Scientist: The target is the bacterial phosphate regulon transcriptional regulatory protein PhoB: MTSDAPPPLRRALVVDDEEALARLVAGYLVRDGFETHLAFDGPAGVEAARRVDPDVIVLDLGLPTLDGIEVCRQVRTFSDCYIVMLTARADEVDTLIGLSVGADDYMTKPFSPRELVARIGVLLRRPRRPTSARSQAVVPLTFGSLEIALEGREVHVDGREAPLTRTEFDILAALAARPQAALSRRALIDAVWGQSWVGDEHLVDVHVLHLRQKLGDTAAEQRFVRTIRGVGYRMGTGS

The starting binder is: GITLNDMREILKEMIDKEENPEIKQIIEKFYDFVSDAIEFEKEFGDYDEDNGLFSDEDAEGLREYMFRFIEKAKKEQQ

Predicted complex (target, then binder):
Amino acid sequence: MTSDAPPPLRRALVVDDEEALARLVAGYLVRDGFETHLAFDGPAGVEAARRVDPDVIVLDLGLPTLDGIEVCRQVRTFSDCYIVMLTARADEVDTLIGLSVGADDYMTKPFSPRELVARIGVLLRRPRRPTSARSQAVVPLTFGSLEIALEGREVHVDGREAPLTRTEFDILAALAARPQAALSRRALIDAVWGQSWVGDEHLVDVHVLHLRQKLGDTAAEQRFVRTIRGVGYRMGTGS
Amino acid sequence: GITLNDMREILKEMIDKEENPEIKQIIEKFYDFVSDAIEFEKEFGDYDEDNGLFSDEDAEGLREYMFRFIEKAKKEQQ
């Protein structure tokens, strides 16, 4: 079989009860090459996320019936897709960060559709796991019982796969690539969200929290991810 | 019904008259949003209201949303 078939379209789900806004956002995503799907309330959003298995969800916070926080939580029980949450006010972003809601990025309304699509594009440009992993460097980076396969984008702790989101993996990979360096929140933002990203850099803290949980680490133990007070984060030794 | 072009003109007039810089910035972001939507419509070349990407009903829904947002922002500034 030759590989001349067109690649599968990347799939986007827009969940917003403002139907006209949702359709317009979907139009921008279609222009950028996405197959698009719409949902206009929280329960429909969760159902669609399960059925469609999208690569990205654009998720409104203020949904009827089941709000965007709960939609995000439910989706995270079955999906590591990219989630951008839309909020009505900048102070809602601070609250979401404080509640450690598991969205990958947050934008306030009114937003630039070009900026939204650009942010999605940066995160989705990351390479997929190669189909021929053994033709590449497959020696994992090791930190105690933690094994990180950078090219395969696989993480194991005690031989068991840790199911990281794309964002969580990229933070871990950035730390592991320079294990003797402490990376500031800005450095992690630049590496994972891009140099043009503007927002509350404590977004990194949310993802570090979830990363630690998935690795079986804690803020108290800091076996795999260390907090360097006043600086940022550093790779731990695994001890 | 109101079109995306009508909406852009209304937003332009609102920008010219608005003295509060925070409100003006919000209106400018909506102006850019509508301007980009008009360019998408030209790209697809679809003026059939029943089959277009951005129907007159979509344009009216966007107008209602944007004006609600602007009015709420003005109220919070007082």
């Amino acid at each position: 079989m030759t590989s001349d078939a067109p690649p599968p379209l990347r799939r986007a789900l827009v969940v917003d009860d403002e139907e006209a806004l949702a359709r317009l956002v979907a139009g921008y995503l279609v222009r950028d090459g996405f197959e698009t799907h719409l949902a206009f309330d929280g329960p429909a959003g969760v159902e669609a996320a399960r059925r469609v298995d999208p690569d990205v969800i654009v998720l409104d916070l203020g949904l009827p019936t089941l709000d965007g926080i709960e939609v995000c939580r439910q989706v995270r029980t079955f999906s590591d897709c990219y989630i951008v949450m839309l909020t009505a006010r900048a102070d809602e972003v601070d609250t979401l960060i404080g509640l450690s809601v598991g969205a990958d990025d947050y934008m306030t309304k009114p937003f630039s559709p070009r900026e939204l699509v650009a942010r999605i594009g940066v995160l989705l440009r990351r390479p997929r796991r190669p189909t021929s992993a053994r033709s590449q460097a497959v020696v994992p980076l090791t930190f105690g019982s933690l094994e990180i396969a950078l090219e395969g984008r696989e993480v194991h702790v005690d031989g068991r796969e840790a199911p990281l989101t794309r964002t969580e993996f990229d933070i871990l990979a950035a730390l592991a690539a320079r294990p003797q360096a402490a990376l500031s929140r800005r450095a992690l933002i630049d590496a994972v969200w891009g140099q043009s990203w503007v927002g509350d850099e404590h977004l990194v803290d949310v993802h570090v929290l979830h990363l630690r949980q998935k690795l079986g680490d804690t803020a108290a133990e800091q076996r795999f991810v260390r907090t360097i007070r006043g600086v940022g984060y550093r790779m731990g030794t695994g001890s | 019904g109101i079109t995306l072009n009508d909406m852009r003109e209304i937003l332009k007039e609102m920008i010219d008259k608005e003295e509060n810089p925070e409100i003006k910035q919000i209106i400018e972001k909506f102006y850019d949003f509508v301007s980009d939507a008009i360019e998408f419509e030209k790209e697809f070349g679809d003026y059939d209201e029943d089959n277009g990407l951005f129907s007159d009903e979509d344009a009216e829904g966007l107008r209602e949303y944007m004006f609600r947002f602007i009015e709420k922002a003005k109220k919070e500034q007082q």

Colleague: Every structure and binding outcome here is computed, and none has been checked by experiment.

Scientist: What does D58E do in the binder's third helix?

Colleague: It is predicted to bind worse. D58 forms a salt bridge with target R23, and the longer glutamate keeps it while also resting against that arginine. The contacts don't explain the loss, and D58 stays.

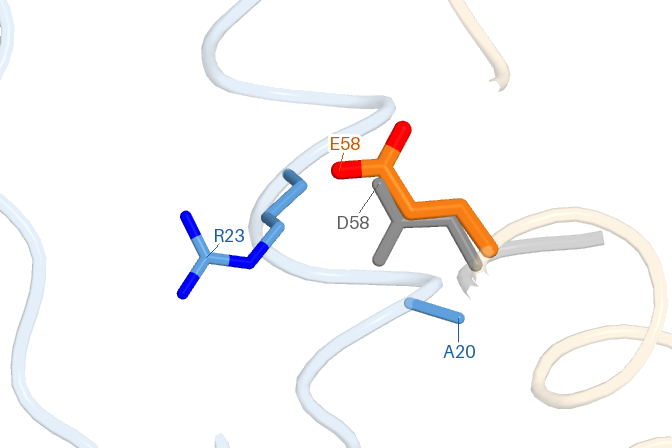
D58E near target A20 and R23, with the old side chain gray, the new one orange and target residues blue. Throughout, dashed lines are the polar contacts of just the one model drawn; a bond that most other predictions lack is treated as absent in the text.

Scientist: What about F33N, Y65W and R68Y together?

Colleague: Predicted affinity falls sharply, with no reliable placement on the target. In the baseline, F33 in helix 2 covers the target's hydrophobic L21, L24, F111 and P113. In helix 3, Y65 lies against target E18 and L21, and R68 pairs with E18. Losing nonpolar cover and a charge pair could both hurt, but the effects can't be separated.

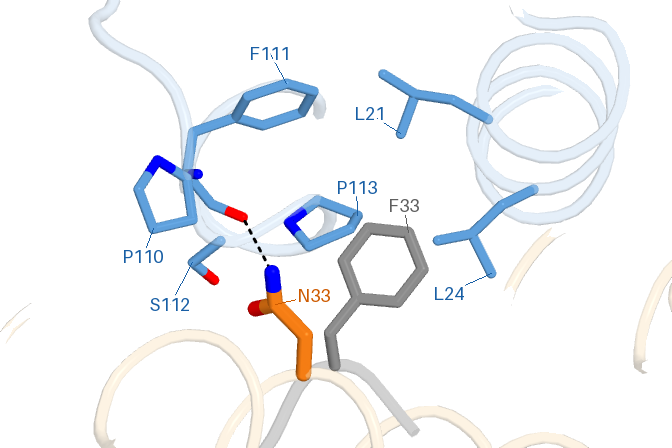
F33N with target L21, L24, F111 and P113.

Scientist: And F44Y, in helix 2?

Colleague: It is expected to be a stronger binder and becomes the baseline. F44 has no consistent contact, whereas tyrosine settles against target R31, and the backbone of binder D36 gains a hydrogen bond to target Y28. A ring with a polar tip plausibly suits arginine's charged surroundings.

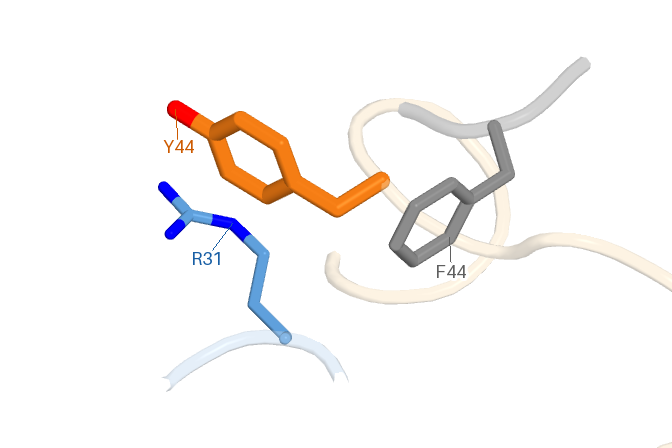
F44Y beside target R31, with the earlier binder overlaid on the new pose.

Scientist: How does the step with F30V, G61Y and F69D fare?

Colleague: It is far less likely to bind, by the model, which cannot dock it convincingly. Baseline F30 and F69 both contact target P110, with F69 also reaching A88 and K109, while G61 grazes target A20. Removing those rings may uncover the proline, and tyrosine may crowd A20.

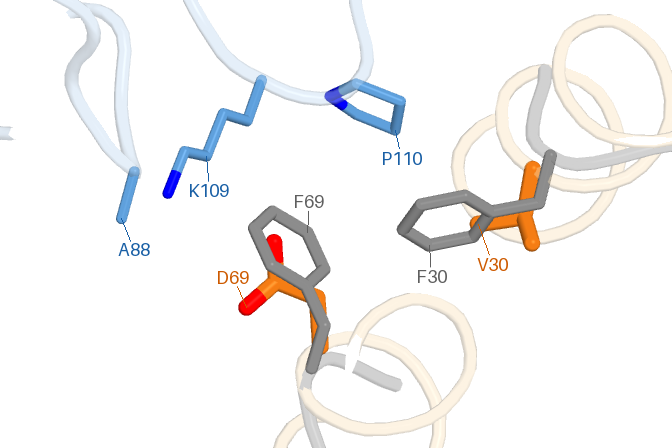
F69D and F30V overlaid on the earlier pose, near target A88, K109 and P110.

Scientist: What happens with D58N?

Colleague: Predicted affinity falls. D58 only brushes target A20 and R23 in this baseline, and asparagine sits closer to both. Binder Y47 gains contacts, but F54 and L62 leave target L24 and L21, and the D36 backbone bond to target Y28 goes. Those losses may outweigh the gains.

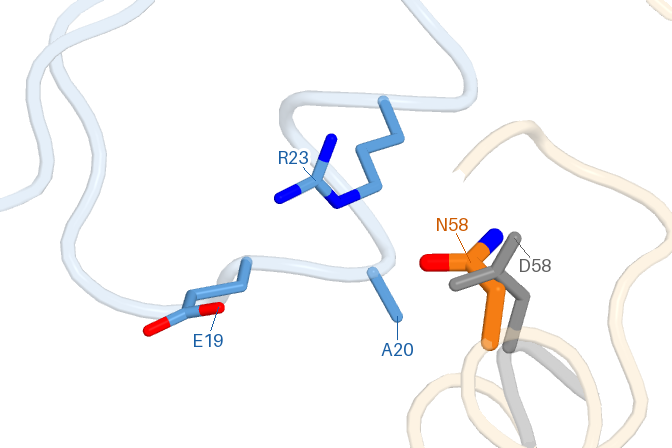
D58N with target E19, A20 and R23.

Scientist: Next, A37P with F40V in helix 2?

Colleague: The pair is predicted to bind much worse. Proline touches target Y28, but the backbone hydrogen bonds to it from binder positions 36 and 37 disappear. F40 spans target G27, Y28 and R31, while valine reaches only R31. A distorted helix and reduced coverage are both plausible causes.

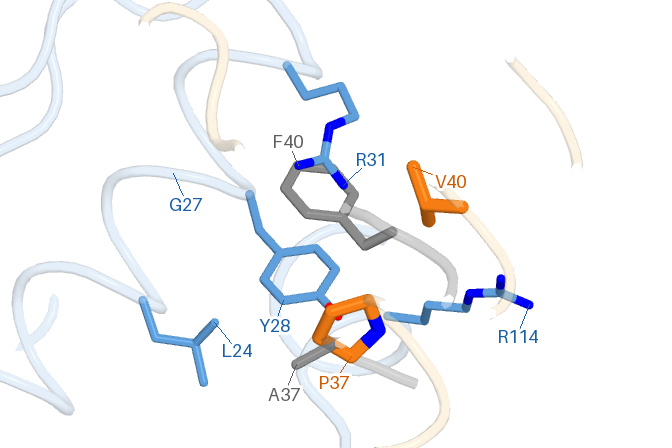
F40V and A37P near target L24, G27, Y28 and R31.

Scientist: And Y44W with Y65S?

Colleague: Expect a much weaker binder, with no trustworthy predicted pose. The baseline tyrosines meet target R31 from position 44 and target E18 and L21 from position 65. Serine is probably too small to replace that ring, though tryptophan may contribute to the loss.

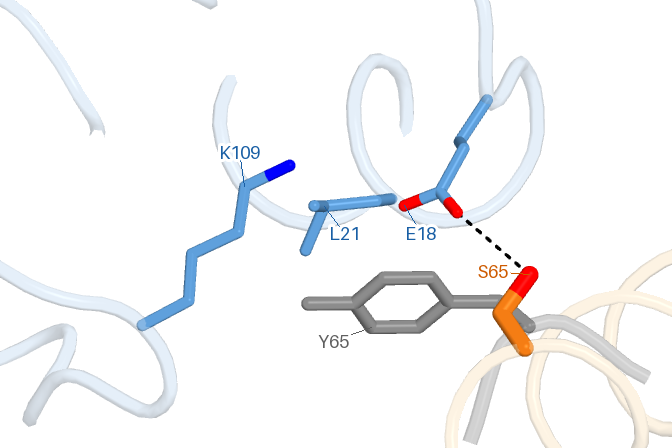
Y65S with target E18, L21 and K109.

Scientist: What does D36E do alone?

Colleague: It is less likely to bind, by the model. D36 hydrogen-bonds to target Y28 and forms a salt bridge with target R114. Glutamate instead bonds to the target's S112 and R114 backbone and lies against P113. That exchange seems unfavorable in this setting, so the baseline stands.

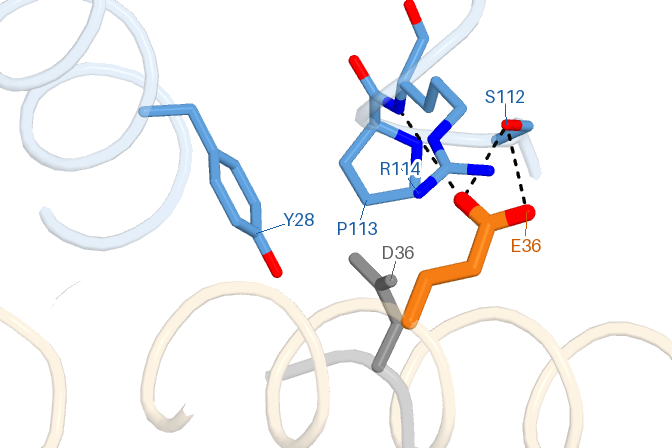
D36E among target Y28, S112, P113 and R114.

Scientist: How about K29R with L53R?

Colleague: Predicted affinity drops. R29 keeps lysine's contact with target P110 and adds a hydrogen bond to its backbone. In the binder's loop, L53 rests on target R23, which R53 hardly reaches. Like charges may repel there, although neither mutation is tested alone.

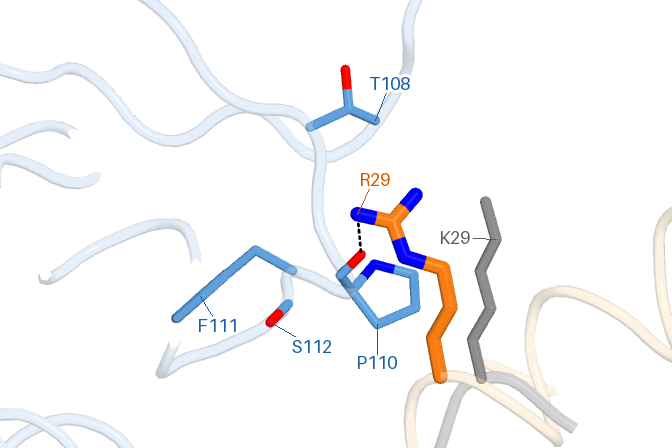
K29R near target P110, F111 and S112.

Scientist: What about F30W, D36E and A37V together?

Colleague: This combination is predicted to bind better and becomes the baseline. W30 keeps phenylalanine's contact with target P110. V37 trades alanine's backbone bond to target Y28 for nonpolar contact with target L24. E36 again gives up the salt bridge and reaches target S112, P113 and R114, but now retains its backbone bond to Y28. Binder Y65 also gains a hydrogen bond to target K109.

Scientist: So does the effect of D36E depend on its neighbors?

Colleague: Possibly, or the other mutations may outweigh its cost. This step can't distinguish the two.

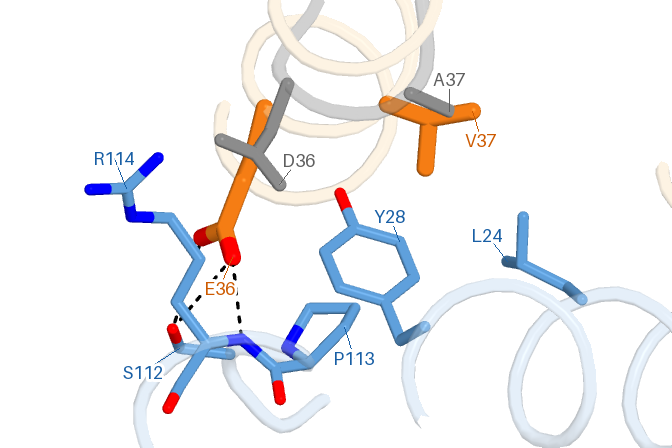
D36E and A37V with target L24, Y28, S112, P113 and R114.

Scientist: And E43K, F54W and F67L?

Colleague: Predicted affinity is essentially unchanged, so none is kept. K43 loses glutamate's salt bridges to target R31 and R114. W54, in the loop, meets target L24 as phenylalanine does, and position 67 stays out of the interface. Either those bridges matter little or another mutation compensates.

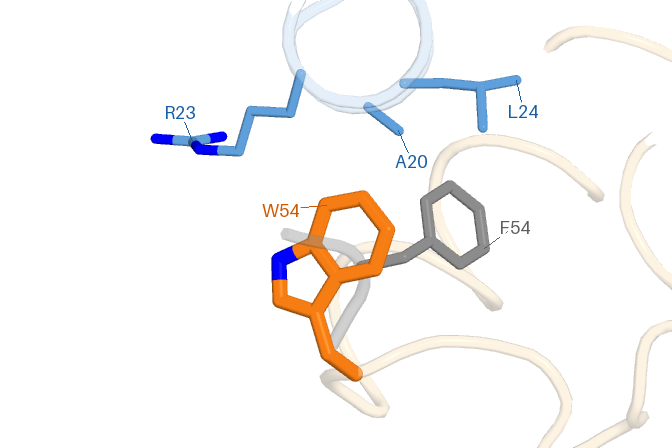
F54W near target A20, R23 and L24.

Scientist: What if F54W comes with F33M?

Colleague: Predicted affinity rises, and both join the baseline. F33 contacts target L21, L24 and P113, whereas methionine lies against P110 and P113. W54 extends from target L24 to R23, and binder Y47 and L53 pick up target R31 and V30. A flexible nonpolar chain and a broader ring may fit well together, but neither earns the credit alone.

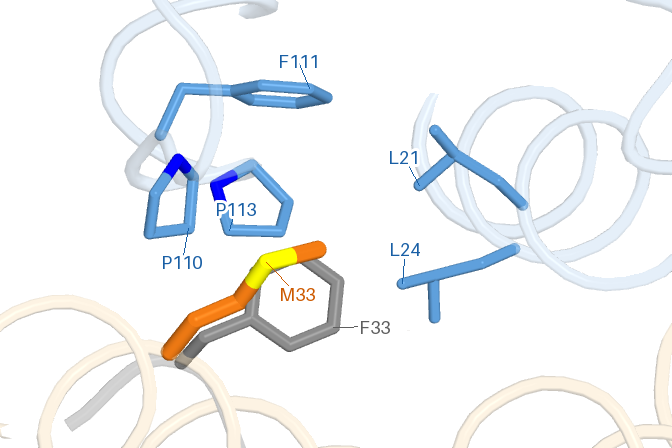
F33M with target L21, L24, P110 and P113.

Scientist: How do G61F and Y65Q fare in helix 3?

Colleague: They are expected to give a far weaker binder, with no dependable pose. Baseline G61 skims target A20, while Y65 lies against target E18 and hydrogen-bonds to K109. Phenylalanine may lack room, and glutamine lacks tyrosine's flat surface.

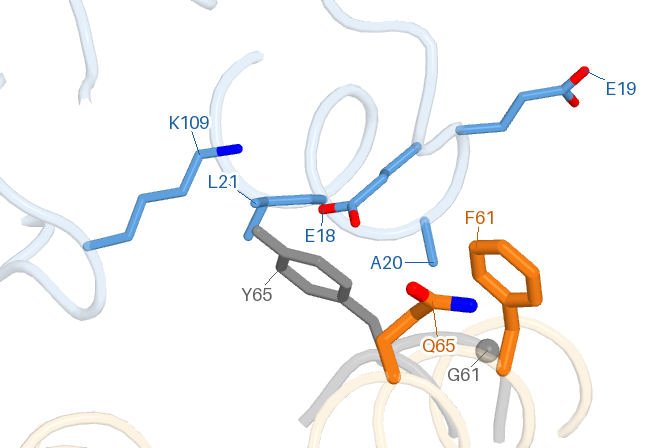
Y65Q and G61F near target E18, A20, L21 and K109.

Scientist: And E36N, L53V and E76A?

Colleague: That design is predicted to bind far worse. N36 still bonds to target Y28 and R114 but loses glutamate's hold on target S112. V53 gives up leucine's contact with target V30, and A76 loses a marginal one with target R89. Binder M33 also leaves target P110. The shorter side chains may loosen the fit, despite new salt bridges from binder E39 and E43.

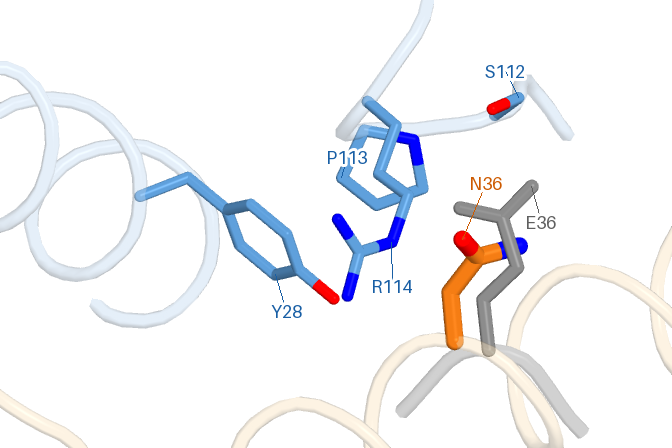
E36N among target Y28, S112, P113 and R114.

Scientist: What about G61A with Y65R?

Colleague: Binding becomes much less likely, by the model, and the placement is uncertain. Alanine adds only a methyl group near target A20. Arginine could pair with target E18, but it removes the ring and brings positive charge toward Y65's partner, target K109. Either mutation could be responsible.

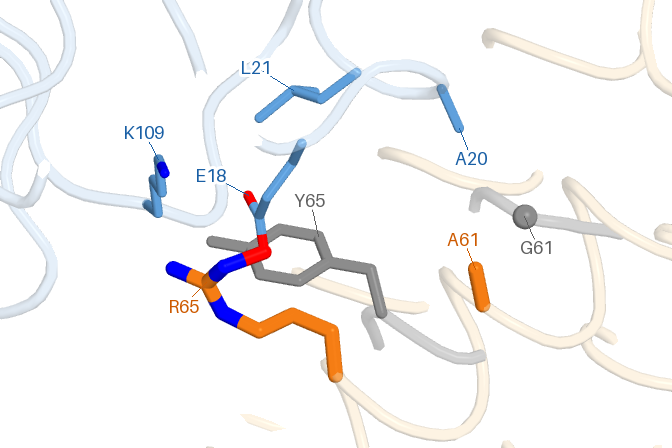
Y65R and G61A with target E18, A20, L21 and K109.

Scientist: And M33L, Y65D and F69V?

Colleague: Predicted affinity falls steeply, and no credible complex emerges. Baseline M33 and F69 both contact target P110, which branched replacements may cover poorly. Aspartate at 65 would put negative charge near target E18. These remain inferences, since the mutations come together.

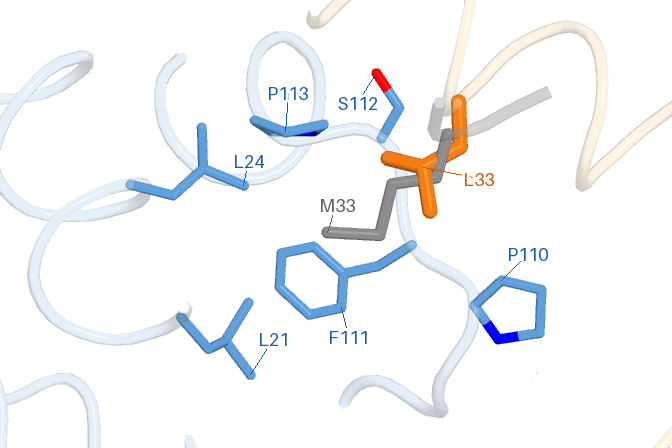
M33L near target L21, L24, P110 and P113.

Scientist: Which design comes out best overall?

Colleague: The one carrying F30W, F33M, D36E, A37V, F44Y and F54W. It is predicted to bind far better than the start, with a confidently modelled interface.

Its sequence is: GITLNDMREILKEMIDKEENPEIKQIIEKWYDMVSEVIEFEKEYGDYDEDNGLWSDEDAEGLREYMFRFIEKAKKEQQ

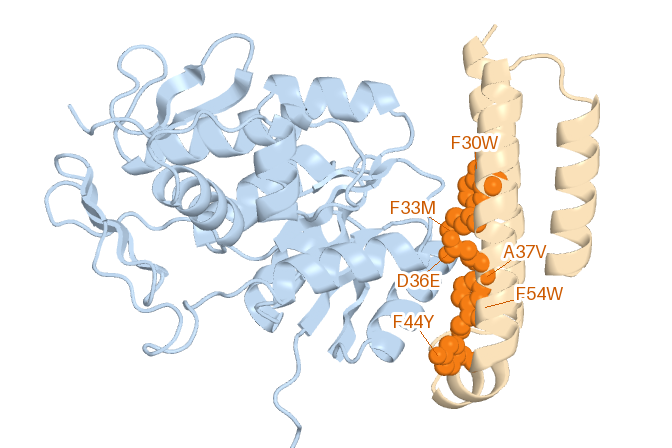
The final complex, with the target pale blue, the binder pale orange and side chains that differ from the start as orange spheres.

Scientist: So what does this target want from a binder?

Colleague: The predictions favor nonpolar cover over target P110 and P113, from binder W30, M33 and F69, and over target L24, from V37 and W54. They favor aromatic rings at binder 40, 44 and 47 around target R31, with tyrosine preferred to phenylalanine at 44.

Among polar contacts, the best design pairs binder D48, D58 and R68 with target R31, R23 and E18, respectively. Binder E36 bridges target Y28 and S112, though glutamate is favored there only alongside W30 and V37.

The predictions argue against glutamate or asparagine at binder 58. They also suggest keeping Y65 and G61, and avoiding proline at 37 or small side chains at 40 and 69. Every step making such changes at those positions is predicted to bind far worse, though always with other mutations present.